# A minibinder against an archaeal PRC-barrel protein, mutation by mutation

The starting design is an 84-residue minibinder with a four-stranded sheet followed by a long helix. Its target is a PRC-barrel domain-containing protein from Archaea, on which it has no reliably predicted placement. All structures and outcomes described here are computed, and none comes from an experiment.

Target sequence: MMQETTTQSRPLEVGEIEERDVITRDGRIIGHLKGAWIDTSNWTISSLIIDLKKDVVDELNVKKPILKAARINLPTNYVQRVADVIQLNVDMSGLSASLATGTGA

Starting binder: SNIEVSARKRFDPKERKVDMELFIDVDGQRVRRNAIVKKGPGGFDFRVEILEKDFSRKEREEIFRKIMEIVKEAVEEYKKALNQ

Each step mutates the working design, meaning the best binder so far, and is judged against it.

## The helix and strand 4

Step 1 combines V71L and V75A in the binder's helix. Without a dependable pose, neither valine has an identifiable target partner. The pair is predicted to be damaging and is dropped. The variant's placement is also uncertain, and the effect of enlarging one side chain cannot be separated from that of trimming the other.

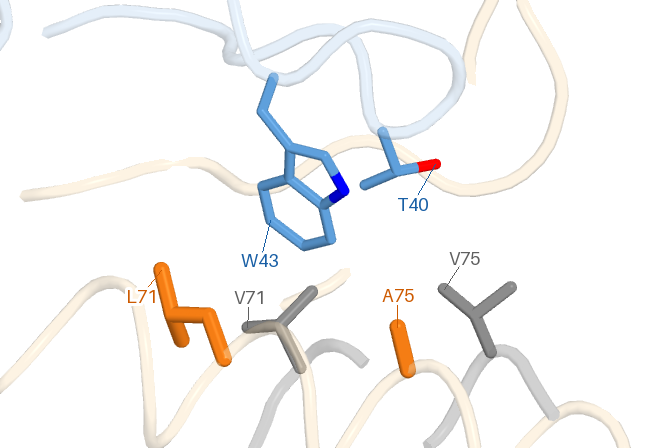
V71L and V75A with target Thr40 and Trp43; in the close-ups, old side chains are gray, new ones orange and target residues blue. In every panel, a dashed line is a polar contact in that particular model; a bond that most other predictions lack is treated as absent in the text.

Step 2 pairs E49V in strand 4 with K72F in the helix, replacing charged residues of unknown contacts with hydrophobic ones. Predicted binding is reduced, so neither is kept. The added nonpolar surface brings no settled pose, leaving no contacts to explain the loss.

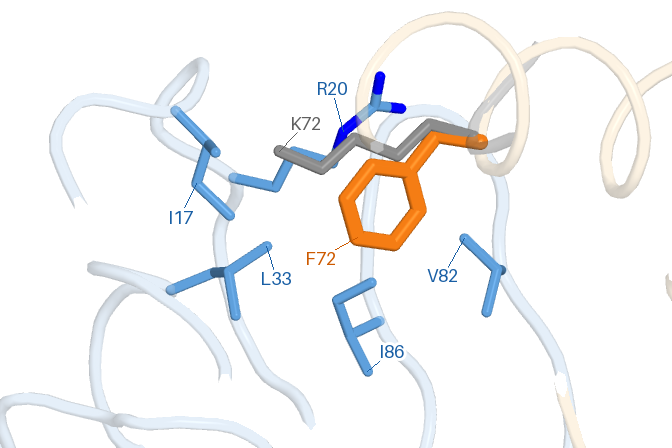
K72F with target Ile17, Arg20, Leu33, Val82 and Ile86, the old binder laid onto the new pose.

Step 3 makes R47I in strand 4, where the arginine's partners are likewise undefined. This is predicted to be damaging, and Arg47 stays. Isoleucine generally suits a strand, but the binder still cannot be placed and the cause remains open.

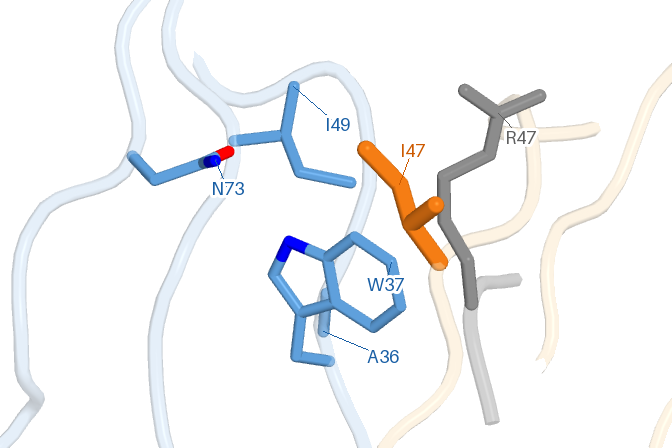
R47I with target Ala36, Trp37, Ile49 and Asn73.

In step 4, F64L replaces a helix phenylalanine that has no assignable contacts. The mutation is predicted to be tolerated and is not adopted. With both poses unresolved, the tie says little about whether the ring matters.

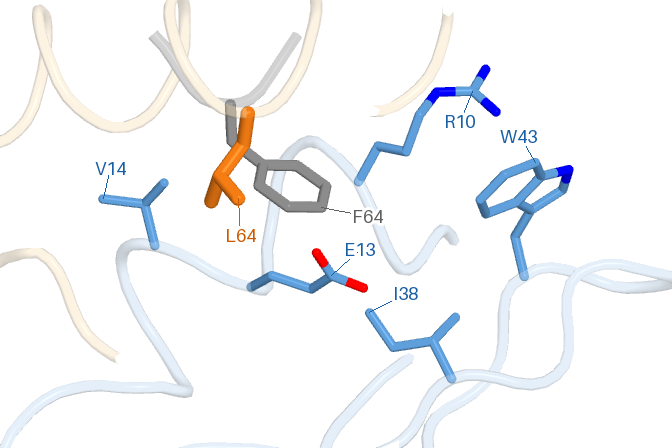
F64L with target Arg10, Glu13, Val14, Ile38 and Trp43.

Step 5 tries F46V, shrinking a strand 4 phenylalanine whose position against the target is unclear. Predicted binding is unchanged, and Phe46 remains. A smaller, branched side chain here is not enough to define a pose.

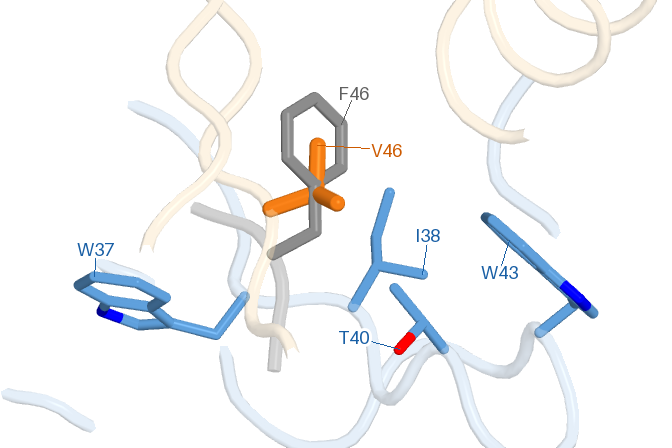
F46V with target Trp37, Ile38, Thr40 and Trp43.

Step 6 introduces I50Q in the loop after strand 4, again with no trustworthy contacts for the old residue. Predicted binding is reduced, leaving the start as the working design. A polar amide may suit this spot less than a hydrocarbon does, though there is no reliable structure to check that against.

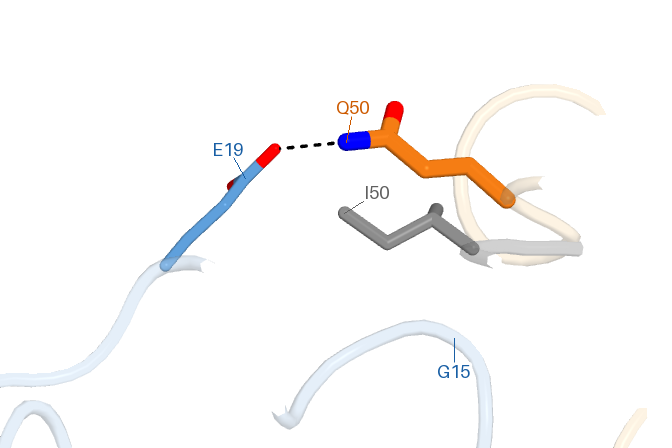
I50Q with target Gly15 and Glu19, the old binder laid onto the new pose.

## Along the helix face

Step 7 makes M68R in the middle of the helix, where the methionine has no established partner. Predicted binding is greatly improved, and this becomes the working design. The binder now has a well-defined pose, with its Arg68 lying against target Trp43. Arginine's flat, positively charged end can interact favorably with an indole ring while staying partly solvated, which may be its advantage over methionine.

In this pose, binder strand 4 and the following loop run alongside the target's strand, making backbone hydrogen bonds to target Lys34, Ile38 and Thr40.

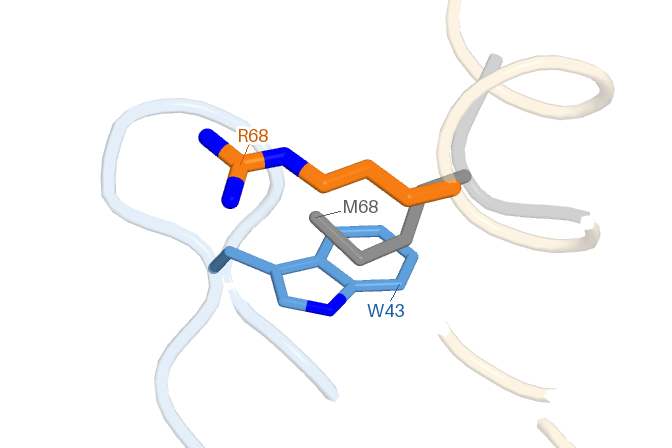
M68R with target Trp43.

Step 8 tests R57K near the start of the helix, where the arginine only grazes target Glu16. The swap is predicted to be tolerated but is not carried forward. Lysine finds no lasting target contact, suggesting that the original one contributes little at this stage.

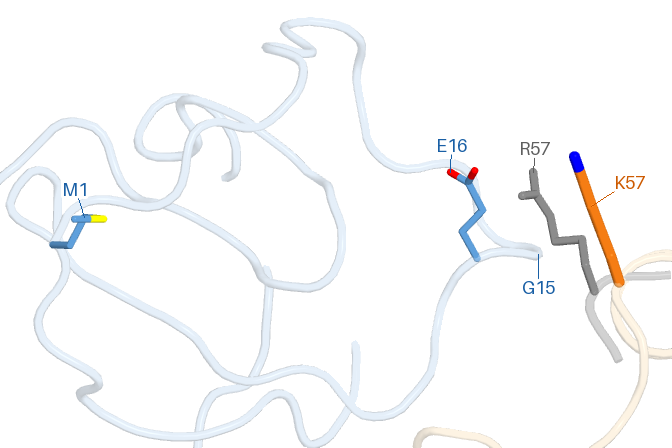
R57K with target Met1, Gly15 and Glu16.

Step 9 is V71R, at a helix valine that rests against target Thr40 and Trp43. It is predicted to be severely damaging, and Val71 stays. The variant no longer has a dependable pose. A long, charged side chain probably cannot fit or remain solvated in the space that valine fills, even though arginine suits the site one helical turn away.

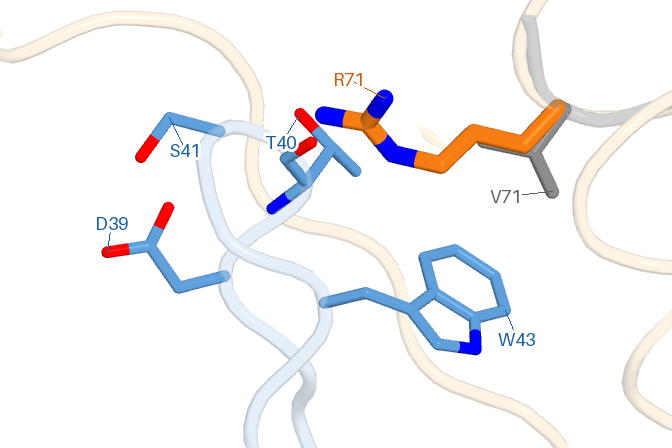
V71R with target Asp39, Thr40, Ser41 and Trp43, the variant laid onto the earlier design's pose.

## Around target Ile38, Thr40 and Trp43

Step 10 combines F44Y and R68W. Binder Phe44 leans on target Thr40 and hydrogen-bonds to it through the backbone, while binder Arg68 meets target Trp43. Predicted binding is sharply reduced, and both mutations are discarded. The placement becomes uncertain again, and this step alone cannot divide the blame between the added hydroxyl and the bulky indole.

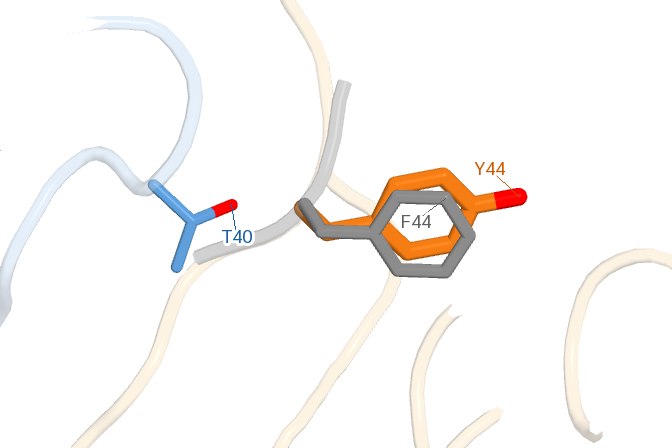
F44Y with target Thr40.

Step 11 brings F46Y together with I50V. Binder Phe46 touches target Ile38 and Trp43 and pairs its backbone with Ile38. Binder Ile50 sits among target Ile17, Glu18, Glu19, Leu33 and Lys34, with a backbone hydrogen bond to Lys34. The combination is predicted to be strongly damaging and is not kept.

Tyr46 retains the old contacts, and Val50 loses only target Glu19. Binder Val48 even gains packing against target Ala36 and Ile38, and binder Arg57 forms a salt bridge with target Glu16. These changes do not explain so large a loss. Placing a hydroxyl in a hydrophobic patch could be costly, but neither mutation is tested alone.

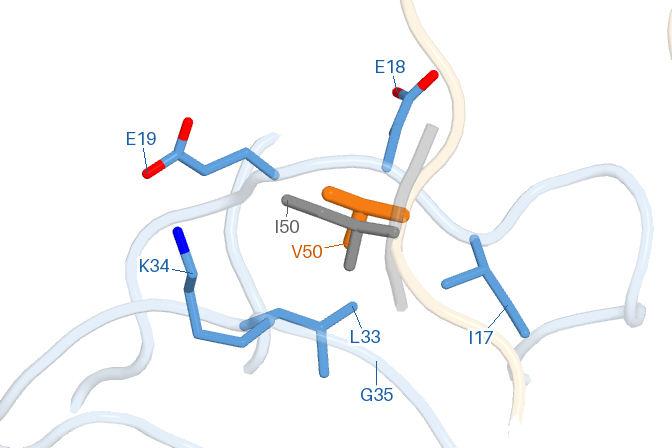
I50V with target Ile17, Glu18, Glu19, Leu33, Lys34 and Gly35.

Step 12 takes R68W by itself, replacing the arginine that lies on target Trp43. Predicted binding is greatly reduced, so Arg68 is retained. The tryptophan reaches target Val14, Ile38 and Trp43, and binder Arg57 bridges to target Glu16, but binder Phe46 loses touch with Trp43.

The large ring may disturb neighboring packing while giving up a favorable charge. Since methionine also fares much worse than arginine, hydrophobic bulk seems a poor substitute here. R68W could therefore account for the loss in step 10, leaving the effect of F44Y unknown.

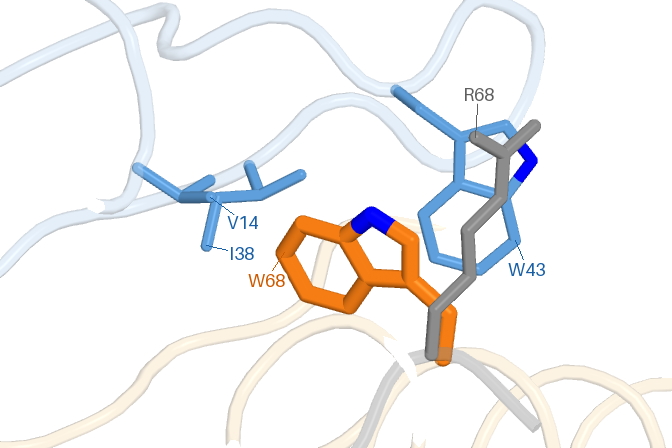
R68W with target Val14, Ile38 and Trp43.

Step 13 pairs E52P in the loop with V75I in the helix. Neither old residue touches the target consistently. The pair is predicted to be advantageous, and both enter the working design. Ile75 now reaches target Thr40, while Pro52 has no persistent partner. The longer side chain may fill a gap, and proline may stiffen the loop, but their contributions cannot be separated.

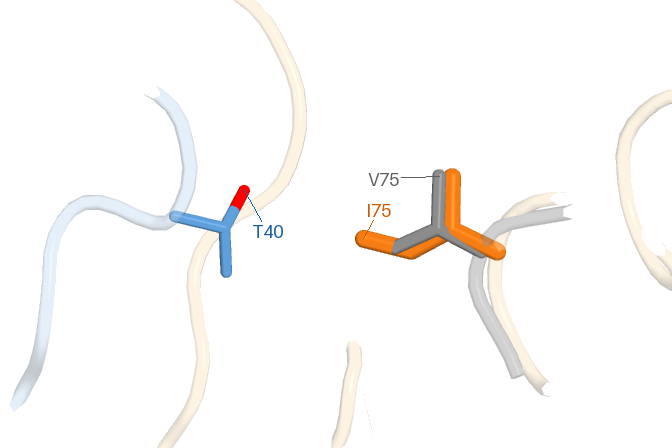
V75I with target Thr40.

Step 14 makes F46L, at the strand 4 ring that contacts target Ile38 and Trp43. Predicted binding is improved, and the mutation is carried forward. Leucine keeps the packing and backbone hydrogen bond with Ile38, though it no longer reaches Trp43. A moderately sized aliphatic side chain may fit more comfortably than a ring. The neutral result for valine in step 5 comes from a binder with no defined pose, so it is a weak test of that idea.

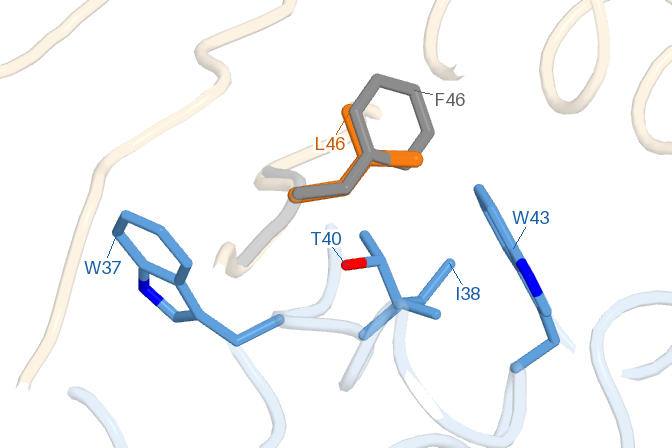
F46L with target Trp37, Ile38, Thr40 and Trp43.

## The loop beside target Ile17 to Glu19

Step 15 is I50A, trimming the isoleucine that nestles against target Ile17, Glu18, Glu19, Leu33 and Lys34. It is predicted to be advantageous and joins the working design. Alanine keeps all those neighbors and the backbone bond to Lys34.

Elsewhere, binder Leu51 gains a backbone hydrogen bond with target Ile17, binder Arg33 forms a salt bridge with target Glu19, and binder Leu46 reaches target Trp43. Binder Lys53 and Val71 lose contact with Glu19 and Trp43, respectively. The small methyl group plausibly lets the backbones draw closer. Valine in step 11 is also smaller than isoleucine, but it is still branched and comes with F46Y.

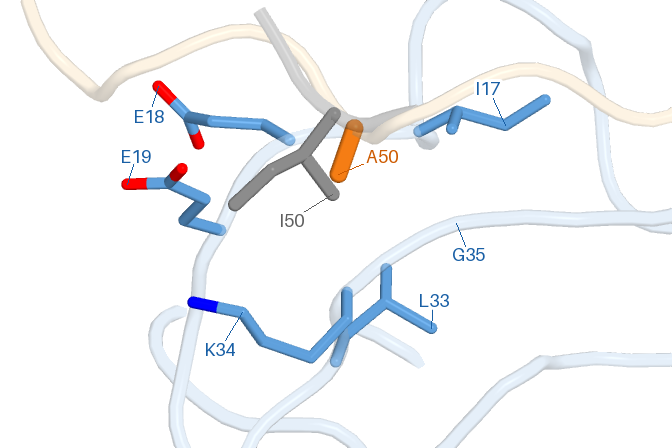
I50A with target Ile17, Glu18, Glu19, Leu33, Lys34 and Gly35.

Step 16 tries L51N, at a leucine whose backbone hydrogen-bonds to target Ile17 and Glu19. Predicted binding is reduced, and Leu51 stays. Asparagine preserves those bonds, adds a hydrogen bond to the Ile17 backbone and touches target Glu18, while binder Val71 and Lys72 pick up target Trp43.

However, the salt bridge from binder Arg33 to target Glu19 disappears, as does the packing of binder Leu46 against target Trp43 and of binder Arg57 against target Gly15. The local gain may come at the price of a poorer overall fit.

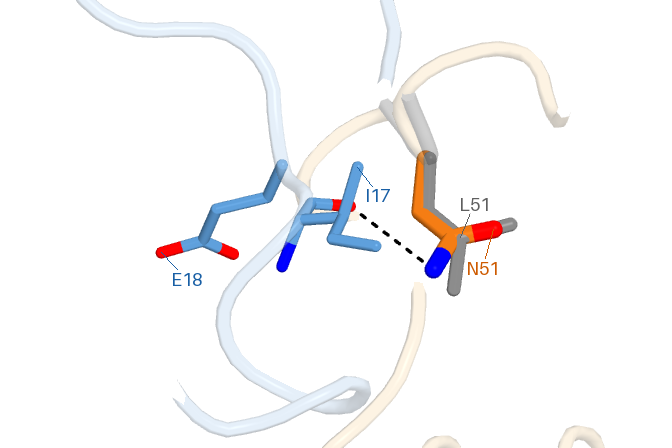
L51N with target Ile17 and Glu18.

Step 17 makes K53H, where the lysine lies against target Glu18. Predicted binding is unchanged, and the working design keeps Lys53. Histidine also contacts Glu18, while binder Glu61 loses touch with target Gly15. Because histidine is mostly neutral, a full positive charge seems unnecessary here.

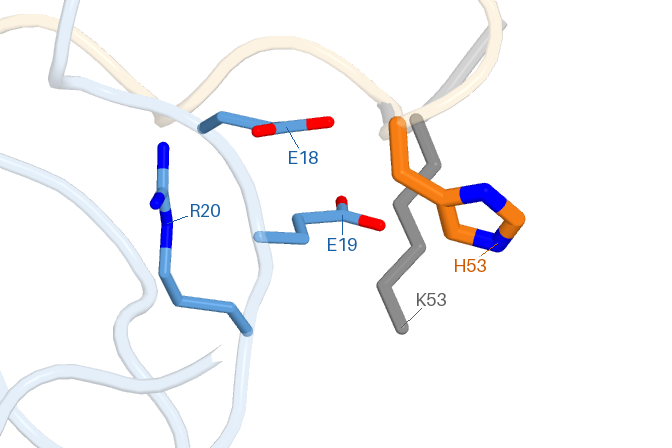
K53H with target Glu18, Glu19 and Arg20.

## The interface as a whole

The best design is the one from step 15, carrying F46L, I50A, E52P, M68R and V75I. Its predicted binding is greatly improved over the start, and its interface is modelled with confidence.

Final binder: SNIEVSARKRFDPKERKVDMELFIDVDGQRVRRNAIVKKGPGGFDLRVEALPKDFSRKEREEIFRKIREIVKEAIEEYKKALNQ

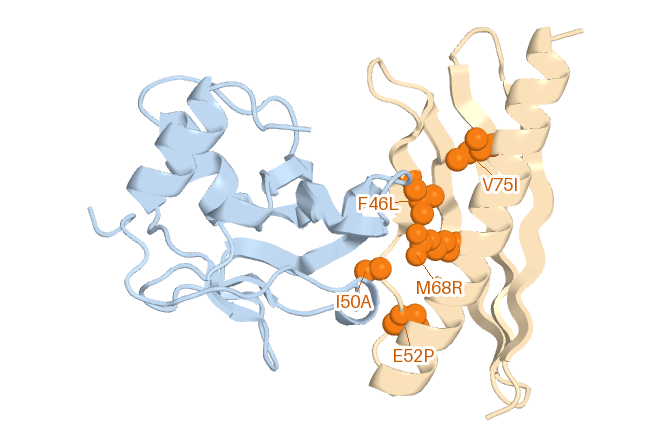
The whole final complex, with the target pale blue, the binder pale orange and side chains that differ from the start as orange spheres.

The predictions favor a binder that pairs its backbone with the target's. Binder positions 44, 46, 48 and 50 hydrogen-bond to target Thr40, Ile38, Ala36 and Lys34, respectively, and position 51 extends the pairing to target Ile17 and Glu19. The preferred side chains along this stretch are leucine at 46, a small alanine at 50 and leucine over asparagine at 51.

On the helix, the clearest preference is for arginine at 68, against target Trp43. Position 71 does best as a compact valine, and isoleucine at 75 is favored together with proline at 52. Binder Phe64 covers target Val14 and Ile17, and binder Arg47 lies on target Trp37 and Ile49. Binder Arg33, Arg57 and Arg60 form salt bridges with target Glu19, Glu13 and Glu18, respectively, although no step isolates the value of those bridges.

The predictions argue most strongly against tryptophan at 68, arginine at 71 and the combination of Tyr46 with Val50. They also disfavor polar amides at 50 and 51, with weaker evidence at 50, and they give little reason to chase extra contacts that unsettle the rest of the interface.